Scientist: How does a binder cover exposed aromatic side chains while also satisfying the polar loops and charges beside them? That is the problem at this site on a PucR family transcriptional regulator from Paenibacillus.

The target is: MRRLWQRFAQEDKSGELQQTLQAYYEENGEQRRIAERLAIHRNTLRYRLQRIHEATGKDPKHFRDLYTLMTARWLSALGDKENGSSV

The starting minibinder, 90 residues long, is: MSKKSKAEELLSTPEGRELLAAHRALIRRMISFAEDGLRVLNKAKEAKENGEEESEDDDIQDFLAISAEEWEDFIEEYESGLKILKKMLQ

Computed backbone of the complex, before any changes:
């Protein structure tokens, strides 16, 4: 799971896909609210969700896949804190 | 008591406590997501049963396009995920 997130984050250099996934998760997948929060058109949101799917092999509309993505992010953050170092 | 678990070791630091709190927050968010997702899936099921092929709601529209078998798989996935996550918080 950590390698999945690390690869995704490396491919998402702008952070746009990570920001989109975060908003998708925090807005309970409600596309209108996500698009408003991100100040993007709904077509751009659909494109970014497709890009997340292509980059990770996980479709955020599937509950198991979304849980895997969010768990992978959490595990990646946990690995970064494993040594007790700050940033 | 002579050996610390991984969780006890993490709880010995402020950073570890913050990360564990974030994990519980993740579980709570995923529960909320699943509850809202089931509401959307059930609305899409009603729309499909009423012969609707399109919706102004983008979330419902996405689910109207899938097969009845895939639809049942979505609901089962959300329901079993919800049960598991609620147990993890107890």
């Amino acid at each position: 799971m950590r390698r999945l997130w690390q690869r995704f984050a490396q491919e998402d250099k702008s952070g746009e896909l990570q920001q989109t996934l975060q908003a998708y998760y925090e807005e309970n997948g409600e596309q209108r609210r996500i698009a408003e929060r991100l100040a993007i058109h709904r077509n751009t949101l659909r494109y970014r969700l497709q890009r997340i799917h292509e980059a990770t092999g996980k479709d955020p509309k599937h509950f198991r896949d979304l849980y895997t993505l969010m768990t992978a992010r959490w595990l990646s953050a946990l690995g970064d804190k494993e040594n007790g170092s700050s940033v | 008591m002579s050996k610390k678990s991984k969780a006890e070791e993490l709880l010995s630091t402020p950073e570890g406590r913050e990360l564990l709190a974030a994990h519980r927050a993740l579980i709570r968010r995923m529960i909320s997501f699943a509850e809202d997702g089931l509401r959307v899936l059930n609305k899409a099921k009603e729309a499909k049963e009423n012969g609707e092929e399109e919706s102004e709601d983008d979330d419902i529209q996405d689910f109207l396009a899938i097969s009845a078998e895939e639809w049942e798989d979505f609901i089962e996935e959300y329901e079993s995920g919800l049960k598991i996550l609620k147990k993890m918080l107890q």

Colleague: All structures and binding changes here are computed from modelled interfaces, not measured. Each step mutates the parent, the best binder so far.

Scientist: Binder Leu10, in helix 1, has no steady target contact. Which way does Leu10Phe shift predicted affinity?

Colleague: Neither way, so the parent stays. The ring reaches target Leu78, and binder Asp62 gains a salt bridge to target Lys61, without evident benefit.

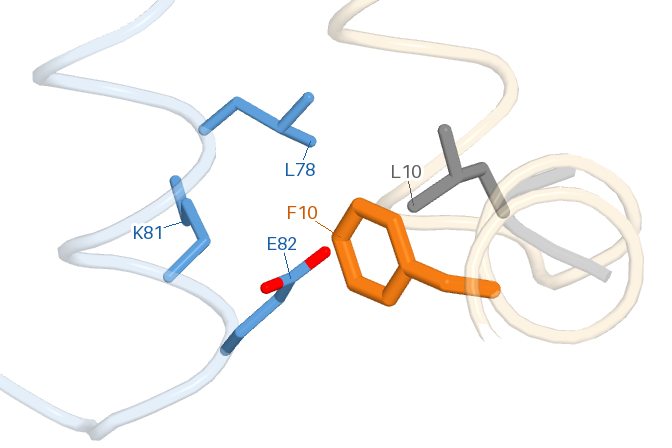
Leu10Phe near target Leu78, with the old side chain gray, the new one orange and target residues blue. These views use one predicted model apiece and draw its polar contacts as dashes; the text follows the consensus of the predictions, so the two can differ.

Scientist: Leu19, in binder helix 2, rests against target Leu78. Is Leu19Ile expected to bind worse?

Colleague: No, about equally, and it is not kept. Isoleucine touches both Trp74 and Leu78 of the target, so either hydrophobic shape seems to fit.

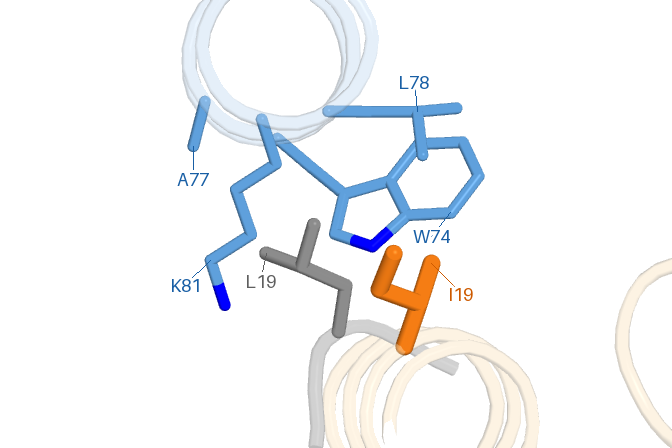
Leu19Ile with target Trp74 and Leu78.

Scientist: Phe74, in binder helix 4, lies against target Lys61 and His62. Would Phe74Thr be a step backward?

Colleague: Yes, predicted binding worsens. Threonine only grazes His62, probably lacking the reach. Binder Leu26 trades target Tyr67 for Tyr25, binder Phe33 loses target Phe63, and binder Glu77 loses its hydrogen bond to His62.

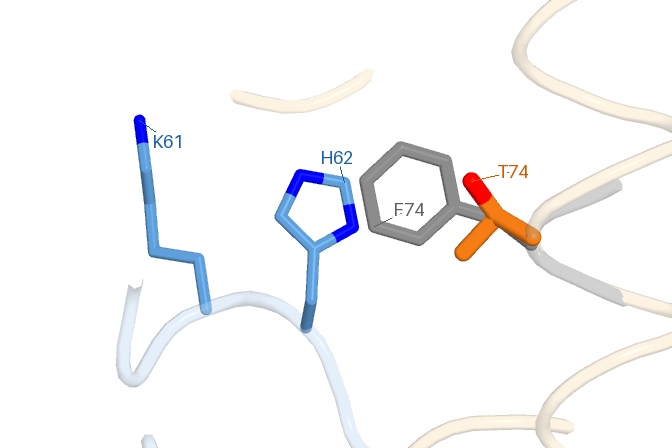
Phe74Thr with target Lys61 and His62.

Scientist: Phe33, in binder helix 2, nestles among target Tyr24, Asn28, Gly29, Phe63 and Leu66. Which should bind more strongly, Phe33Leu or the parent?

Colleague: The parent, by prediction. Leucine retains only Asn28, through packing and a backbone hydrogen bond, and nearby binder residues lose contacts too. The ring seems necessary to span this surface.

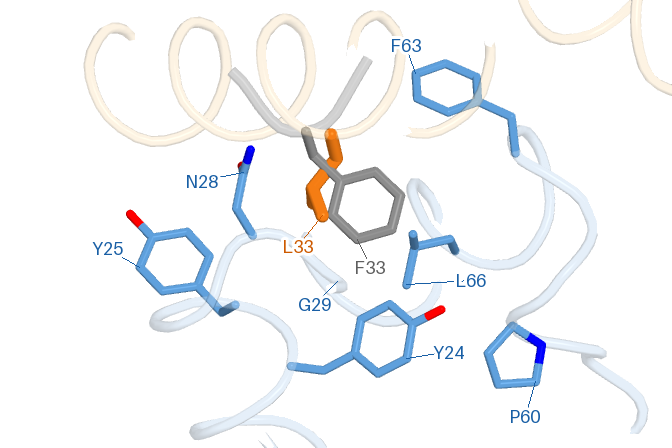
Phe33Leu with target Tyr24, Asn28, Phe63 and Leu66.

Scientist: Return to binder Phe74, against target Lys61 and His62. Predict how Phe74Leu shifts affinity.

Colleague: Downward; modelled affinity drops. Leucine keeps His62 but loses Lys61, suggesting that hydrophobicity cannot replace the ring's breadth.

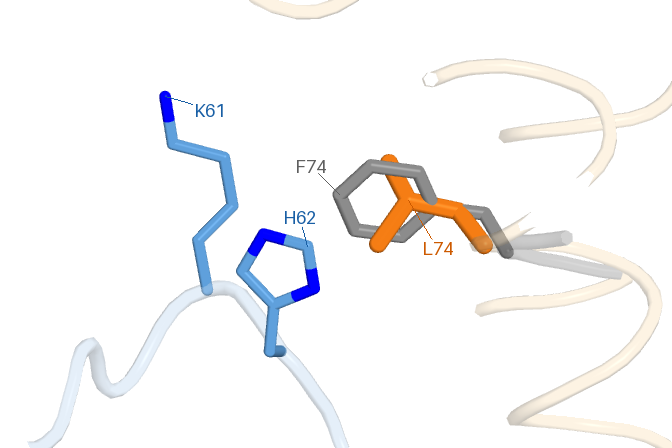
Phe74Leu with target Lys61 and His62.

Scientist: Leu20, in binder helix 2, makes no lasting target contact. Is Leu20Met going to bind worse?

Colleague: No, about equally in the prediction, and the parent stays. Methionine also finds no steady partner, which probably explains the indifference.

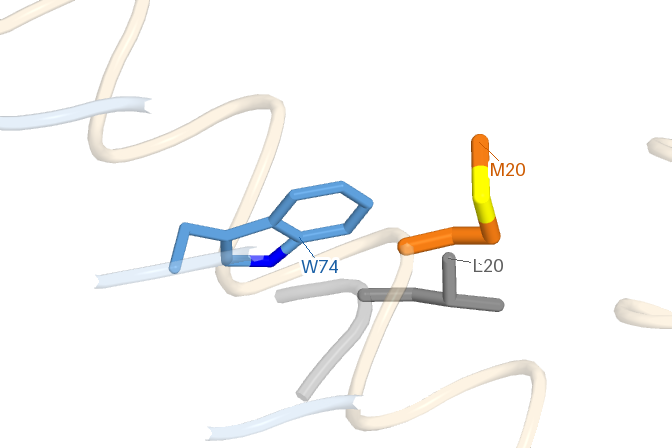
Leu20Met with target Trp74.

Scientist: Glu77, in binder helix 4, fits against target His62, Phe63 and Arg64, hydrogen bonding to the histidine and the backbone of the other two. Would Glu77Arg be a setback?

Colleague: Yes, predicted binding worsens greatly, and the variant cannot be placed reliably. A carboxylate can accept hydrogen bonds from backbone NH groups. Arginine cannot, and it may also repel Arg64.

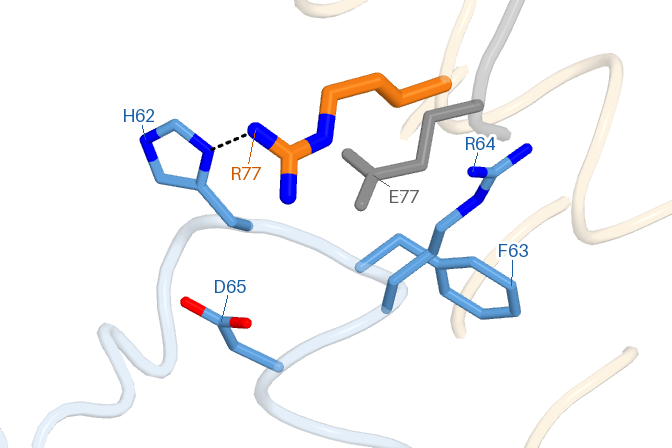
Glu77Arg with target His62, Phe63 and Arg64.

Scientist: Next door, binder Tyr78 hydrogen bonds to the backbone of target Lys61 and leans on target Phe63. How does Tyr78Glu rank against the parent?

Colleague: The parent is predicted to bind far more strongly. No dependable arrangement emerges for the variant, plausibly because glutamate lacks both the ring and the hydroxyl donor.

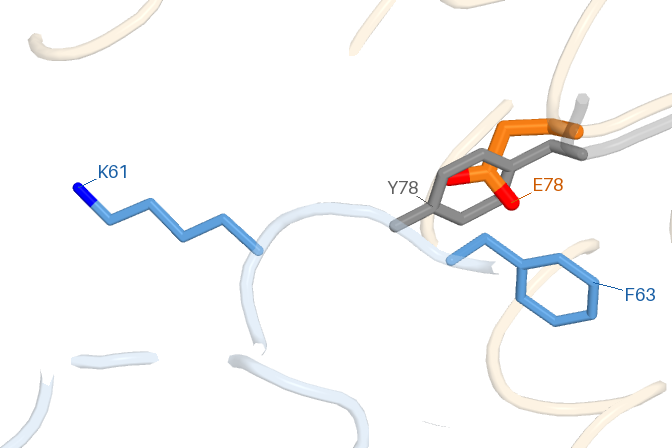
Tyr78Glu with target Lys61 and Phe63.

Scientist: Back at binder Leu10, which lacks a steady target partner, which way does Leu10Ile move affinity?

Colleague: Neither; expected affinity is about unchanged, so leucine stays. Isoleucine makes no stable contact either, and with the phenylalanine result, that suggests a peripheral position.

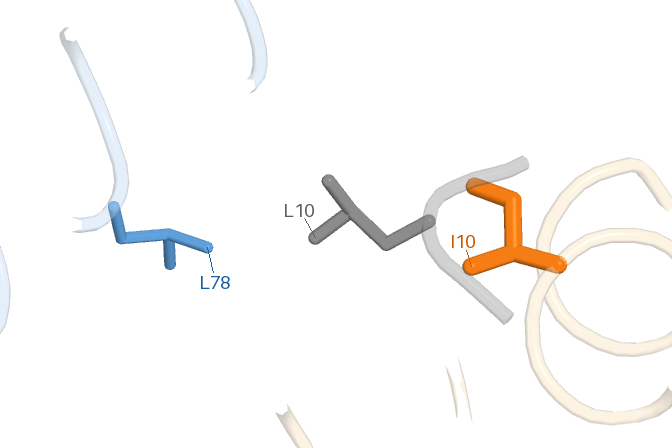
Leu10Ile with target Leu78.

Scientist: Asp59, in binder helix 3, touches target Glu30 and hydrogen bonds to the backbone of target Gln31. Will Asp59Leu bind worse?

Colleague: Yes, it is predicted to. Leucine still touches Glu30 but cannot make the hydrogen bond, the likely cost. A new contact between binder Glu15 and target Lys81 does not make up for it.

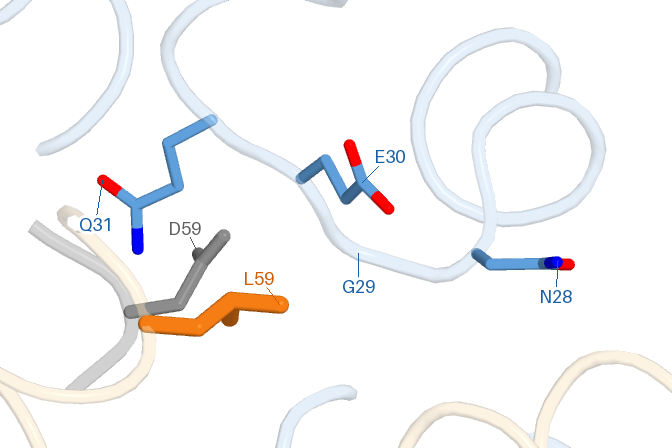
Asp59Leu with target Glu30 and Gln31.

Scientist: Arg29, in binder helix 2, lies along target Tyr25 and Glu26, hydrogen bonding to their backbone and to target Asn28. Would Arg29Gln be a step backward?

Colleague: No, a predicted step forward, and this becomes the parent. Glutamine keeps those hydrogen bonds and gives up only the packing against Glu26. The contacts don't explain the gain, though a shorter side chain may cost less to immobilize.

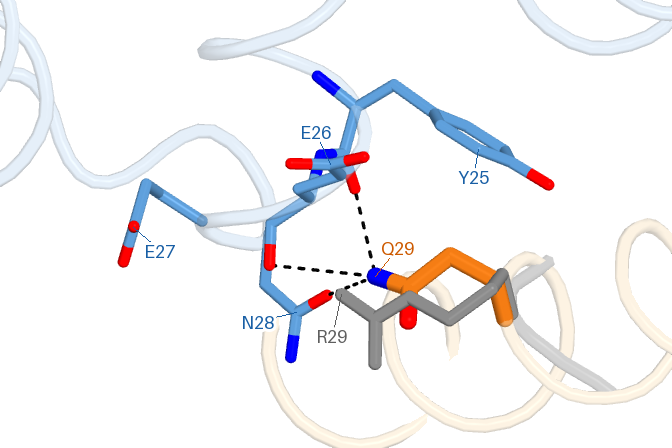
Arg29Gln with target Tyr25, Glu26 and Asn28.

Scientist: One turn along, binder Ser32 also hydrogen bonds to target Asn28. Which binds more strongly, Ser32Leu or the new parent?

Colleague: The parent, as modelled. Leucine merely brushes Asn28, so the small hydroxyl probably suits that amide better.

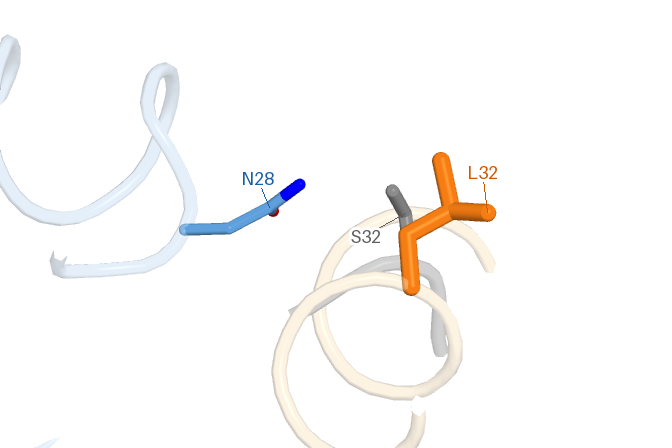
Ser32Leu with target Asn28.

Scientist: Binder Glu77 still contacts target His62, Phe63 and Arg64, bonding to the backbone of the latter two. Predict the direction for Glu77Leu.

Colleague: Sharply downward in computed affinity, with no trustworthy bound structure. Leucine adds no positive charge, so losing the carboxylate is the simplest explanation for both mutations here.

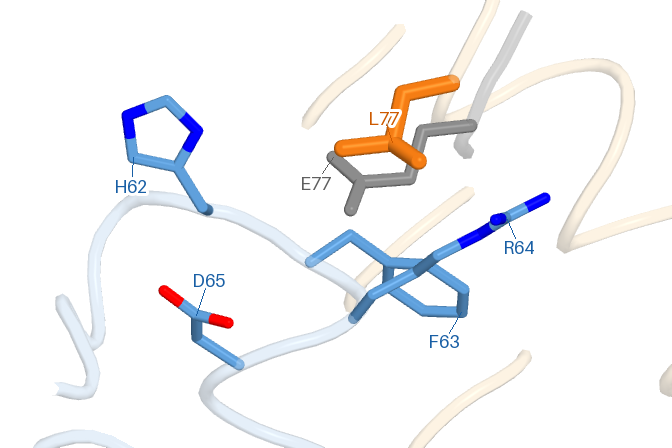
Glu77Leu with target His62, Phe63 and Arg64.

Scientist: Binder Tyr78 still engages the target's Lys61 backbone and Phe63. Is Tyr78Ser going to bind worse?

Colleague: Yes, far worse by prediction, and its placement is uncertain. Serine has a hydroxyl, but presumably cannot deliver it as far or replace the ring's packing.

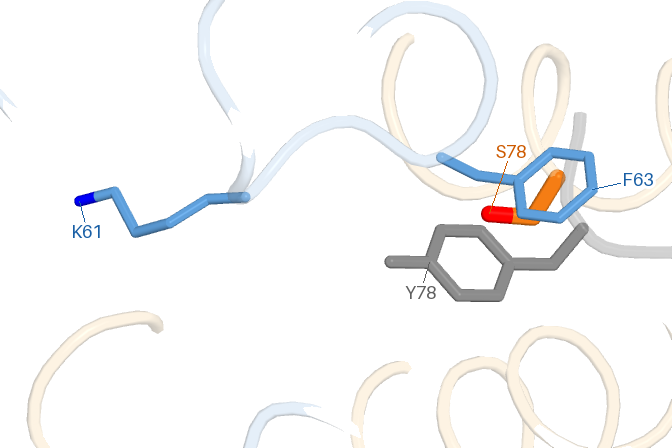
Tyr78Ser with target Lys61 and Phe63.

Scientist: In this parent, binder Asp59 hydrogen bonds to the backbone and side chain of target Gln31. Would Asp59Asn set the binder back?

Colleague: No, it is a large predicted advance, and it joins Gln29 in the parent. Asparagine packs against Gln31 and bonds to the backbone of both target Gly29 and Gln31, while binder Phe33 loses touch with Gly29. Unlike aspartate or leucine, the amide both donates and accepts hydrogen bonds, which may be decisive. Shedding a negative charge near target Glu30 may help, but leucine shows that this alone is insufficient.

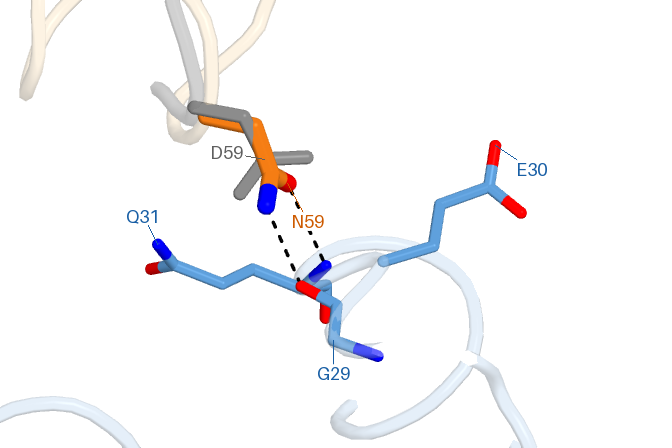
Asp59Asn with target Gly29, Glu30 and Gln31.

Scientist: Leu26, in binder helix 2, sits against target Tyr67 and Met70. Rank Leu26His against the parent.

Colleague: The parent has the stronger predicted binding. Histidine keeps Met70, adds hydrogen bonds to target Tyr25 and Thr71, and packs against Tyr25, but loses Tyr67. The new bonds may not repay the cost of burying a polar ring.

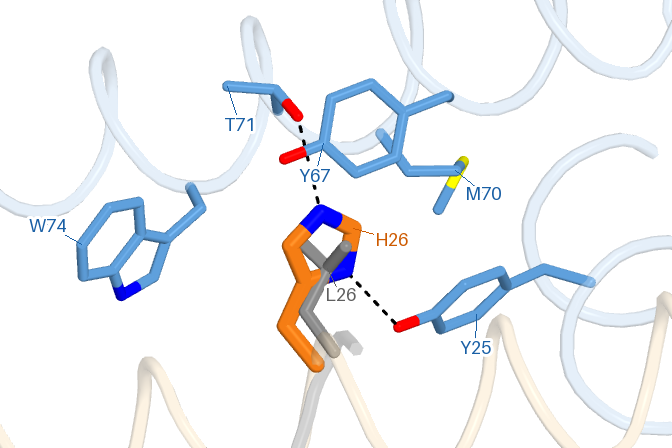
Leu26His with target Tyr25, Tyr67, Met70 and Thr71.

Scientist: Asp58, in binder helix 3, touches target Gln31 and forms a salt bridge with target Arg42. Which way does Asp58Arg shift affinity?

Colleague: Steeply downward in the prediction, leaving no convincing complex to inspect. Reversing the charge likely turns attraction to Arg42 into repulsion.

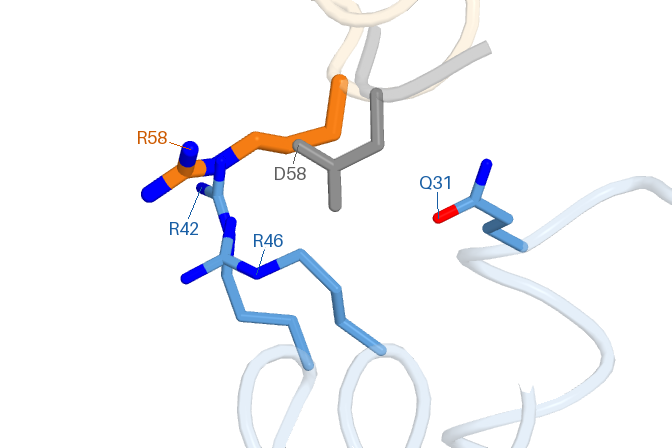
Asp58Arg laid onto the parent's pose, with target Gln31, Arg42 and Arg46.

Scientist: Ala34, in binder helix 2, meets target Phe63. Is Ala34Gly expected to bind worse?

Colleague: Yes, modelled binding weakens. Glycine hardly reaches that ring, and among other shifts, binder Asn59 stops packing against target Gln31. Losing the methyl probably leaves a gap and may loosen the helix.

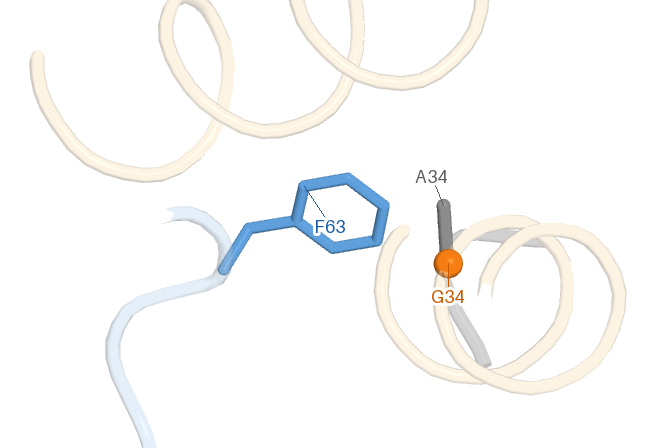
Ala34Gly with target Phe63.

Scientist: Which design comes out best overall?

Colleague: The one carrying Arg29Gln and Asp59Asn. It is predicted to bind far better than the start, with a confidently modelled interface.

Its sequence is: MSKKSKAEELLSTPEGRELLAAHRALIRQMISFAEDGLRVLNKAKEAKENGEEESEDDNIQDFLAISAEEWEDFIEEYESGLKILKKMLQ

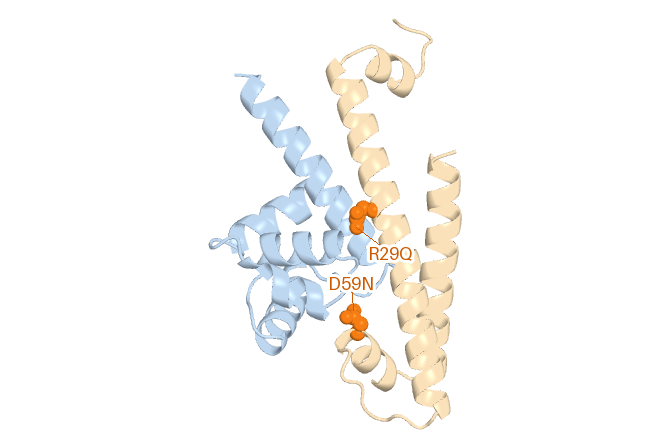
The final complex, with the target pale blue, the binder pale orange, and the Arg29Gln and Asp59Asn side chains as orange spheres.

Scientist: So what does this target want from a binder?

Colleague: The predictions favor aromatic rings at binder positions 33, 74 and 78, around the target stretch from Lys61 to Leu66, with binder Leu26 and Ala34 completing the nonpolar packing. They favor carboxylates at binder 77, facing target backbone, and at 58, facing target Arg42. Along target Tyr25 to Gln31, they prefer neutral hydrogen bonding groups: the binder's Gln29, Ser32 and especially Asn59.

They argue against shrinking the rings or Ala34, putting histidine at 26, reversing either acid's charge, or replacing hydrogen bonding side chains with leucine. Binder positions 10, 19 and 20 tolerate the hydrophobic swaps tried, but gain no predicted affinity from them.